User: The target is the transcription termination/antitermination protein NusG from Eubacteriales.

Target sequence: MDTKDERKWYAVFVTTGEEDKVKERIHFRMYDELKALVPKRRMRERKEGKWQERIRPLFPGYVLLNGQINNRTYNLISDIPGVIRLLKDTNGPQEIHENEIWVLLRLMAENEVIGSSKLYVQDEKIKVIEGPLMGLEGYIKAVNKRKGRVKVFLSLMGEPRIVELCITMVQPA

Starting nanobody, numbered sequentially along the chain: EVQLVESGGGLVQTGDSLRLSCAASGSLSAATQAAWFRQAPGKQRELVARVFASFLTYYADFAKVRFTISRDTAKQTVYLQMSSLRPEDTAVYYCAVRLDGKDYWGQGTQVTVSS

Predicted complex (target, then binder):
Amino acid sequence: MDTKDERKWYAVFVTTGEEDKVKERIHFRMYDELKALVPKRRMRERKEGKWQERIRPLFPGYVLLNGQINNRTYNLISDIPGVIRLLKDTNGPQEIHENEIWVLLRLMAENEVIGSSKLYVQDEKIKVIEGPLMGLEGYIKAVNKRKGRVKVFLSLMGEPRIVELCITMVQPA
Amino acid sequence: EVQLVESGGGLVQTGDSLRLSCAASGSLSAATQAAWFRQAPGKQRELVARVFASFLTYYADFAKVRFTISRDTAKQTVYLQMSSLRPEDTAVYYCAVRLDGKDYWGQGTQVTVSS
């Protein structure tokens, strides 16, 4: 399915908390050229004796871009309020590694907001039976049964990113 | 391994609409991409529309206004809604998905648009 004009993935560093606003500003100016994505996770938190759901960025301070970046779009991105910088190296805008984006797209395959997964632990092995972590057990590095959370080792632009996702512990079938 | 079967093609007139369907033999819930391509006689296969995951869509310039790609995750089906068809849209249309890093293709469905 790859084409000669295949779009690439890039990252923009933004003021933390401004991710959605920057996404909207990019789409307002450049929707036909670049699509912006703010990966999110659904978290269950206990506050004042009640369970509440909150949606949080997966990578605070980052907006992901898909498209082709040239000098015009680079300059437009740099001028958007809330943008600190487009991540680049000495050769220009730095691409997100394809294997890193593949994992993110897998986590978000059915929903842009990454939800809870159901799993059990048997013989010190984690088995996910439902949810976005299904088939991605190797990325799970710690299980917090009390809080119903897992630590997931992801990578973004070659740098490790530890994120928490919600889980429900279940019994083996 | 998944098998893809396209349907909904046929002979139509300029200005007509068609909806192409792509039914999968198995689950597409882990598919990272779905796409429609087309190939006219004597031409190279070209992208029509692509969706990453289930929500991030892209269109070729000729398709931006007239065509819509979508997925029905419950039915394991990918759609291409085509409107305002033109003779230039005459081609074999192919469905494709990327699942577990591998690309799967359908056999294609013929769309013919007469003047």

Expert: All structures and binding effects here are computed predictions, not experimental measurements.

User: What happens when the nanobody's Gly101 is changed to Leu?

Expert: The variant is expected to be a stronger binder and becomes the parent. Gly101, in CDR3, only grazes target Trp102, whereas leucine rests against both Trp102 and Glu98, probably adding useful nonpolar contact. Binder Arg98 also gains a salt bridge to target Glu98.

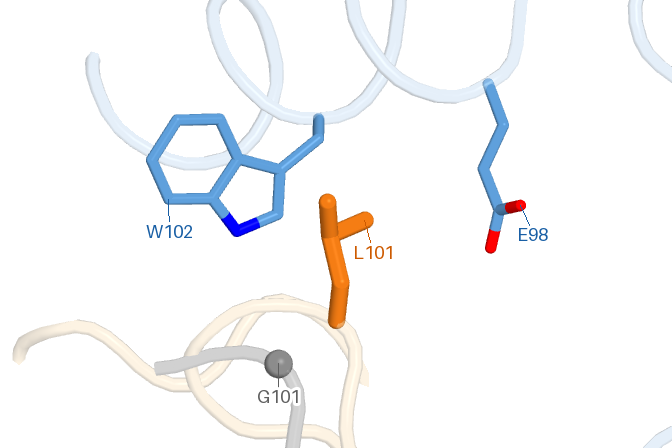
Gly101 to Leu beside target Glu98 and Trp102, with the old side chain gray, the new one orange and target residues blue. In every panel, a dashed line is a polar contact in that particular model; some don't hold up in repeat predictions, and the text doesn't count them.

User: What about Leu56 to Arg, in CDR2?

Expert: It is a much poorer predicted binder. Leu56 lies against target Trp9 and Lys35, but the arginine variant cannot be placed reliably. A positive charge may be unwelcome beside that lysine.

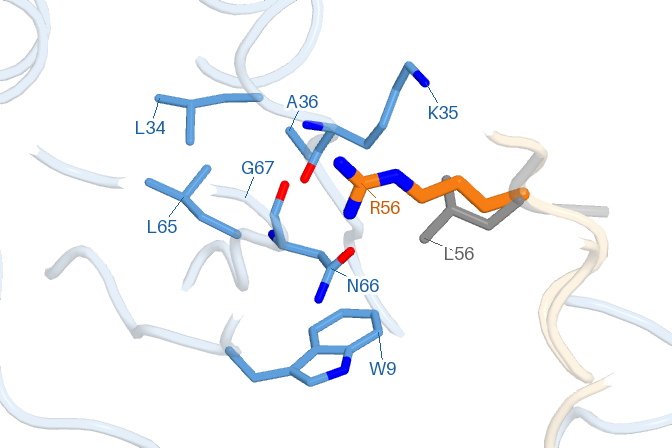
Leu56 to Arg, overlaid on the parent's pose near target Trp9, Lys35 and Asn66.

User: Suppose we combine Ala30 to Phe, Phe52 to Tyr and Phe55 to Gly.

Expert: This is expected to be a far weaker binder, with no dependable binding orientation. In the parent, Ala30 meets target Arg106, Phe52 meets target Trp9, Asn66 and Leu105, and Phe55 covers target Leu37, Met108 and Glu112. Removing the Phe55 ring is a plausible cause, though this step cannot separate the substitutions.

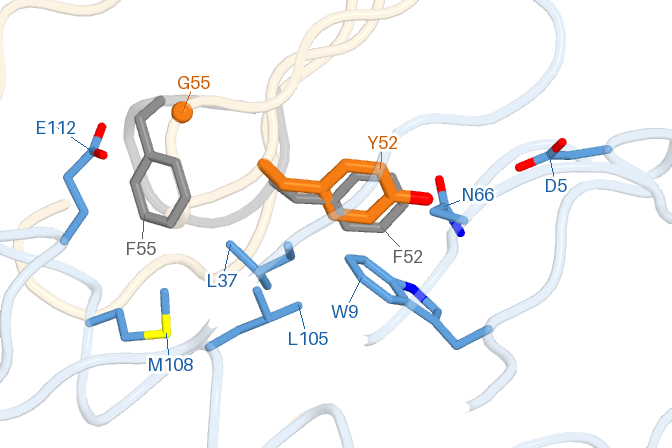
Phe52 to Tyr and Phe55 to Gly near target Trp9, Leu37, Asn66 and Met108.

User: And Arg50 to Trp with Asp103 to Glu?

Expert: Together they give a much poorer predicted binder. Both original residues hydrogen-bond to the backbone of target Met1, and Arg50 pairs with target Asp5. The variant's placement is uncertain; losing the positive charge or lengthening the acid could each disturb this grip on the N-terminus.

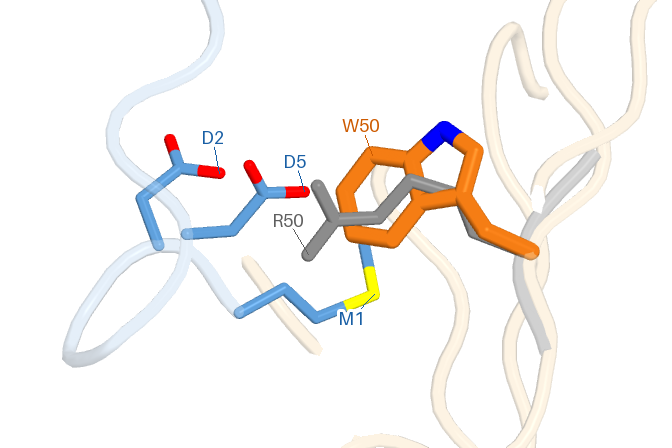
Arg50 to Trp, overlaid on the parent's pose beside target Met1, Asp2 and Asp5.

User: How does Ala30 to Phe fare with Thr57 to Ile?

Expert: The pair makes a better predicted binder, and both are carried forward. Phe30, in CDR1, keeps the contact with target Arg106 and reaches Met134, a good partner for an aromatic ring. Ile57 loses threonine's backbone hydrogen bond to target Lys35. Elsewhere, binder Ser29 gains a hydrogen bond to target Glu110, while binder Asp100 loses its salt bridge to Arg106. The ring may explain the gain, but it is not isolated.

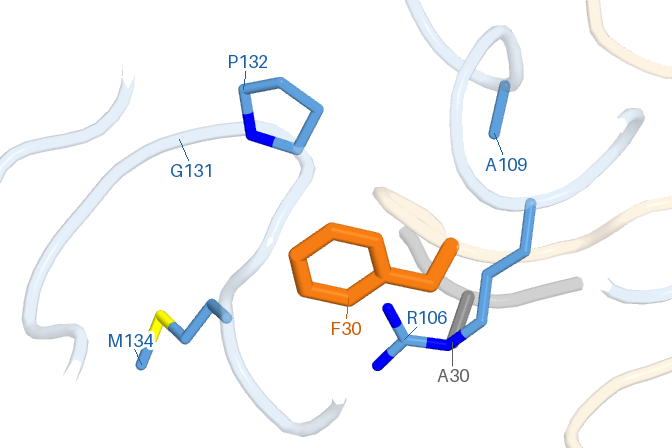
Ala30 to Phe near target Arg106, Pro132 and Met134.

User: What does Phe55 to Gly do alone?

Expert: We get a far poorer predicted binder that has no trustworthy docking position. Glycine cannot cover target Leu37, Met108 and Glu112, which suggests that the ring is a hydrophobic anchor. Its loss could be enough to explain the earlier triple substitution's result.

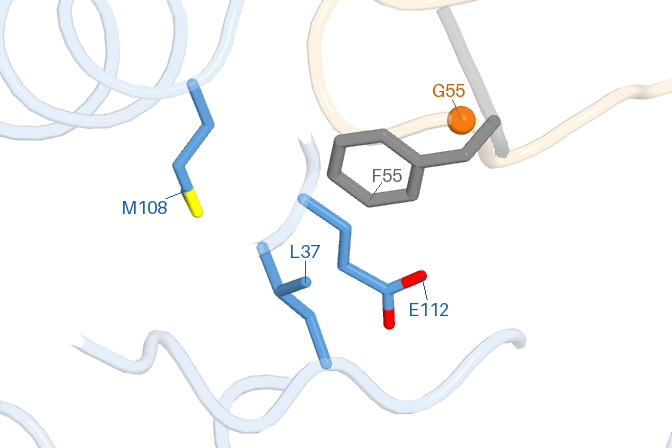
Phe55 to Gly, overlaid on the parent's pose by target Leu37, Met108 and Glu112.

User: Take Phe55 to Tyr, Leu56 to Met and Arg98 to Asp.

Expert: That variant is expected to be a weaker binder. Tyr55 keeps the ring contacts and hydrogen-bonds to the backbone of target Met108, while Met56 extends to target Leu37. In CDR3, however, Asp98 replaces a salt bridge with a negative charge near target Glu98. Repulsion may outweigh the additions, and binder Ser29 also leaves target Glu110.

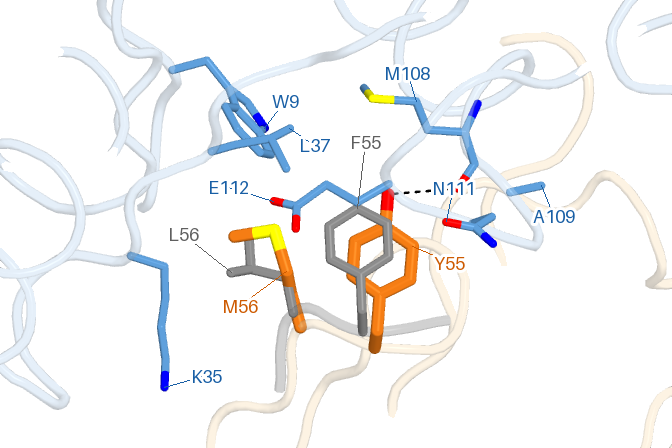
Phe55 to Tyr and Leu56 to Met near target Trp9, Leu37 and Met108.

User: What about Leu101 to Phe plus Asp103 to Trp?

Expert: The result is a much poorer predicted binder. Phe101 spreads from target Trp102 onto Glu98 and Asn99. Trp103 hydrogen-bonds to target Thr3 but gives up aspartate's hold on Met1, and binder Ala96 loses Met1 too. The added bulk may displace the target's N-terminus.

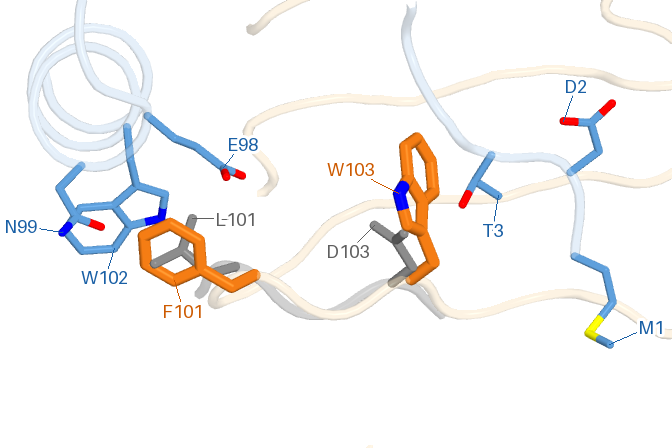
Leu101 to Phe and Asp103 to Trp near target Met1, Thr3 and Trp102.

User: And Leu56 to Ile?

Expert: It is about as good a predicted binder as the parent, which stays unchanged. Isoleucine retains target Trp9 and Lys35 and adds Leu37, so either branched hydrophobic shape seems to fit.

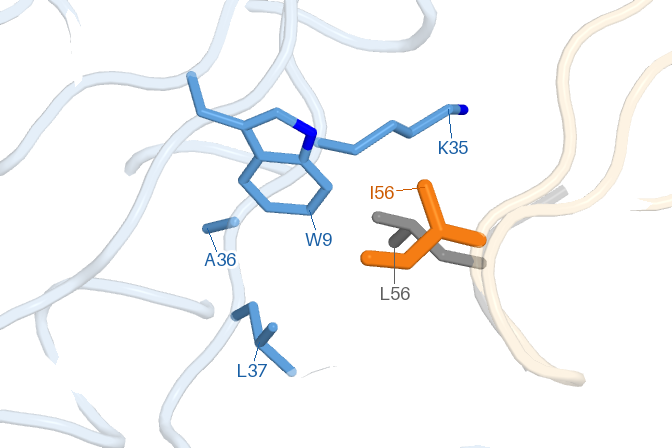
Leu56 to Ile beside target Trp9, Lys35 and Leu37.

User: What follows from Thr32 to Ala with Leu101 to Gly?

Expert: The design is expected to be a much weaker binder. In CDR1, Ala32 keeps threonine's contacts with target Trp102 and Leu105 but loses Arg106, and Gly101 hardly reaches Trp102. Both probably thin the coverage of this helix, consistent with leucine's benefit in the first step.

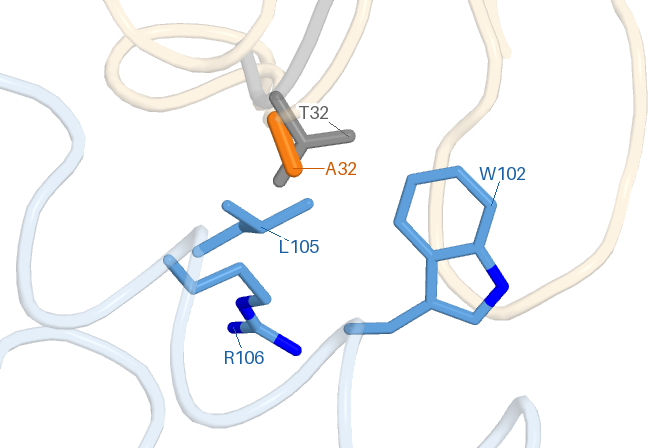
Thr32 to Ala beside target Trp102, Leu105 and Arg106.

User: Consider Ser29 to Asp, Phe52 to Leu and Leu56 to Tyr.

Expert: This combination is a poorer predicted binder. Asp29 trades a hydrogen bond to target Glu110 for likely repulsion. Leu52 keeps target Asn66 but loses Trp9 and Leu105. Tyr56 also leaves Trp9, although it reaches target His27 and Leu37 and hydrogen-bonds to the Ala36 backbone. Uncovering Trp9 and bringing acids together could both contribute.

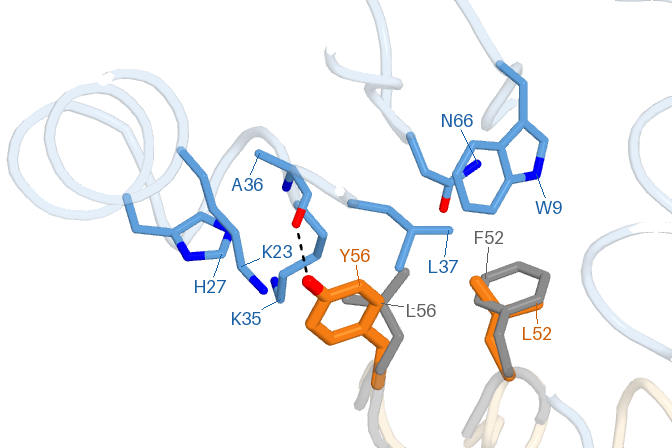
Leu56 to Tyr and Phe52 to Leu near target Trp9, His27, Ala36 and Asn66.

User: How about Ala34 to Ser, Phe52 to Tyr and Leu56 to Ile?

Expert: This one is expected to be a stronger binder and becomes the parent. Tyr52 keeps target Trp9 and Asn66, leaves Leu105, and hydrogen-bonds to the backbone of target Arg7. Ile56 again adds target Leu37, while residue 34 has no lasting target contact in either form. Binder Gln33 and Arg98 now engage target Glu6, and binder Arg71 bonds to the target's Ala109 backbone. Since Ile56 alone was neutral, the tyrosine hydroxyl is a plausible contributor, though Ser34 could act indirectly.

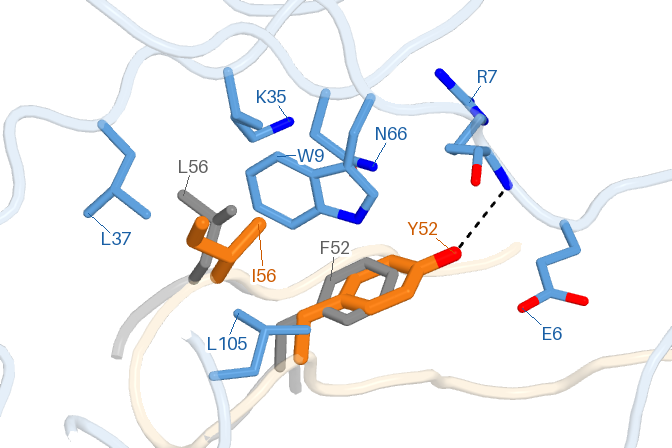
Phe52 to Tyr and Leu56 to Ile near target Arg7, Trp9, Leu37 and Asn66.

User: What happens with Ser29 to Thr, Ser54 to Ala and Tyr58 to Gly?

Expert: They yield a poorer predicted binder. Thr29 still touches target Glu110 but without the hydrogen bond, and Ala54 loses serine's bonds to the target's Ala109 backbone. Gly58 abandons tyrosine's contacts with target Arg7 and Lys35 and its hydrogen bonds to Asn66. Any of these losses could matter.

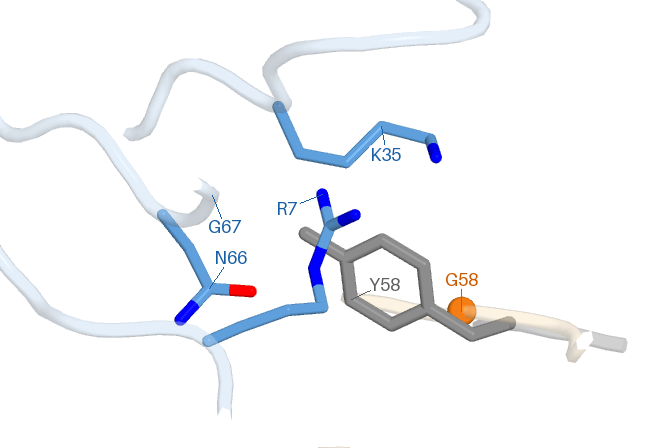
Tyr58 to Gly beside target Arg7, Lys35 and Asn66.

User: And Phe55 to Val with Asp103 to Phe?

Expert: This pairing is expected to be a weaker binder. Val55 retains target Leu37 and Glu112 but falls short of Met108. Phe103 rests on target Thr3, without aspartate's hydrogen bonds to the Met1 and Asp2 backbone, and binder Ala35 and Phe37 lose Met1. Both sites appear to loosen.

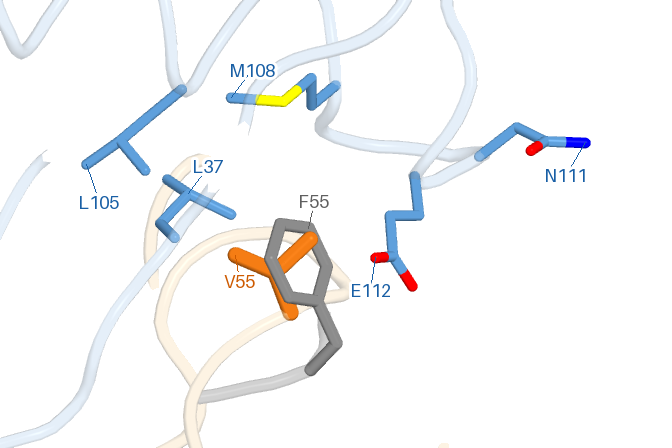
Phe55 to Val near target Leu37, Met108 and Glu112.

User: What does Arg98 to Leu do?

Expert: It produces a far poorer predicted binder, whose position on the target is unresolved. Arg98 forms salt bridges with target Glu6 and Glu98, which leucine cannot do. Together with the aspartate variant, this suggests that the site wants a positive charge.

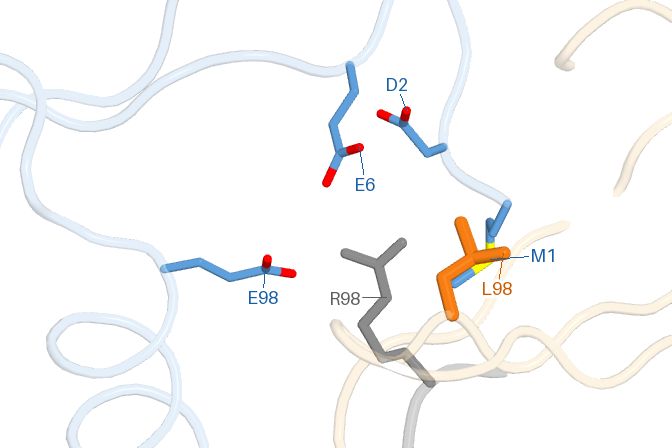
Arg98 to Leu, overlaid on the parent's pose near target Glu6 and Glu98.

User: What about Ala31 to Ser and Ile57 to Leu?

Expert: The variant is expected to be a much weaker binder and cannot be positioned with confidence. In the parent, Ala31 only brushes target Ala109, and Ile57 scarcely meets target Lys35. These contacts do not explain the drop.

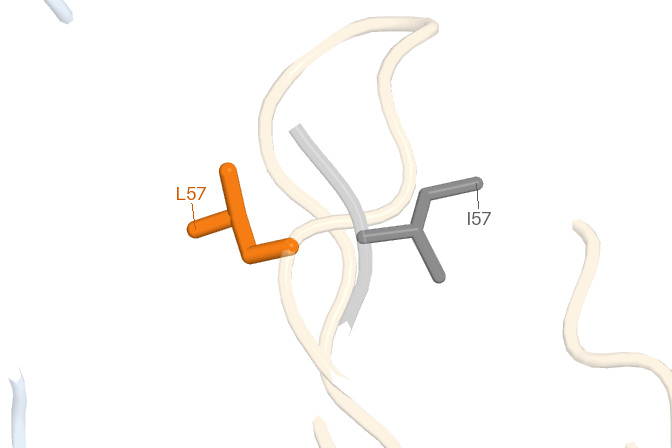
Ile57 to Leu, overlaid on the parent's pose, with no target residue close enough to draw.

User: Which design is best overall?

Expert: The parent carrying Ala30 to Phe, Ala34 to Ser, Phe52 to Tyr, Leu56 to Ile, Thr57 to Ile and Gly101 to Leu. It is a far better predicted binder than the start, with a confidently modelled interface.

Its sequence: EVQLVESGGGLVQTGDSLRLSCAASGSLSFATQSAWFRQAPGKQRELVARVYASFIIYYADFAKVRFTISRDTAKQTVYLQMSSLRPEDTAVYYCAVRLDLKDYWGQGTQVTVSS

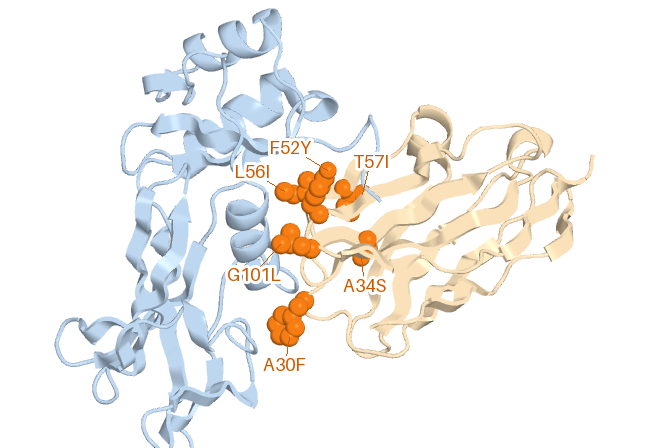
The final complex, with the target pale blue, the binder pale orange and side chains that differ from the start as orange spheres.

User: So what does this target want from a binder?

Expert: The predictions favor hydrophobic coverage from Phe55 over target Leu37 and Met108, Leu or Ile at 56 against target Trp9, and Leu101 against target Trp102. They also favor positive Arg98 between target Glu6 and Glu98.

With support only from combined substitutions, they favor Phe30 by target Met134, Thr32 by target Arg106, and tyrosines at 52 and 58 around target Arg7 and Asn66. The same goes for hydrogen-bonding serines at 29 and 54 by target Glu110 and Ala109, and for Arg50 and Asp103 near the target's N-terminus.

They disfavor glycine at 55, arginine at 56 and losing the positive charge at 98. Acids facing target glutamates and bulky aromatics at 103 are probably best avoided too.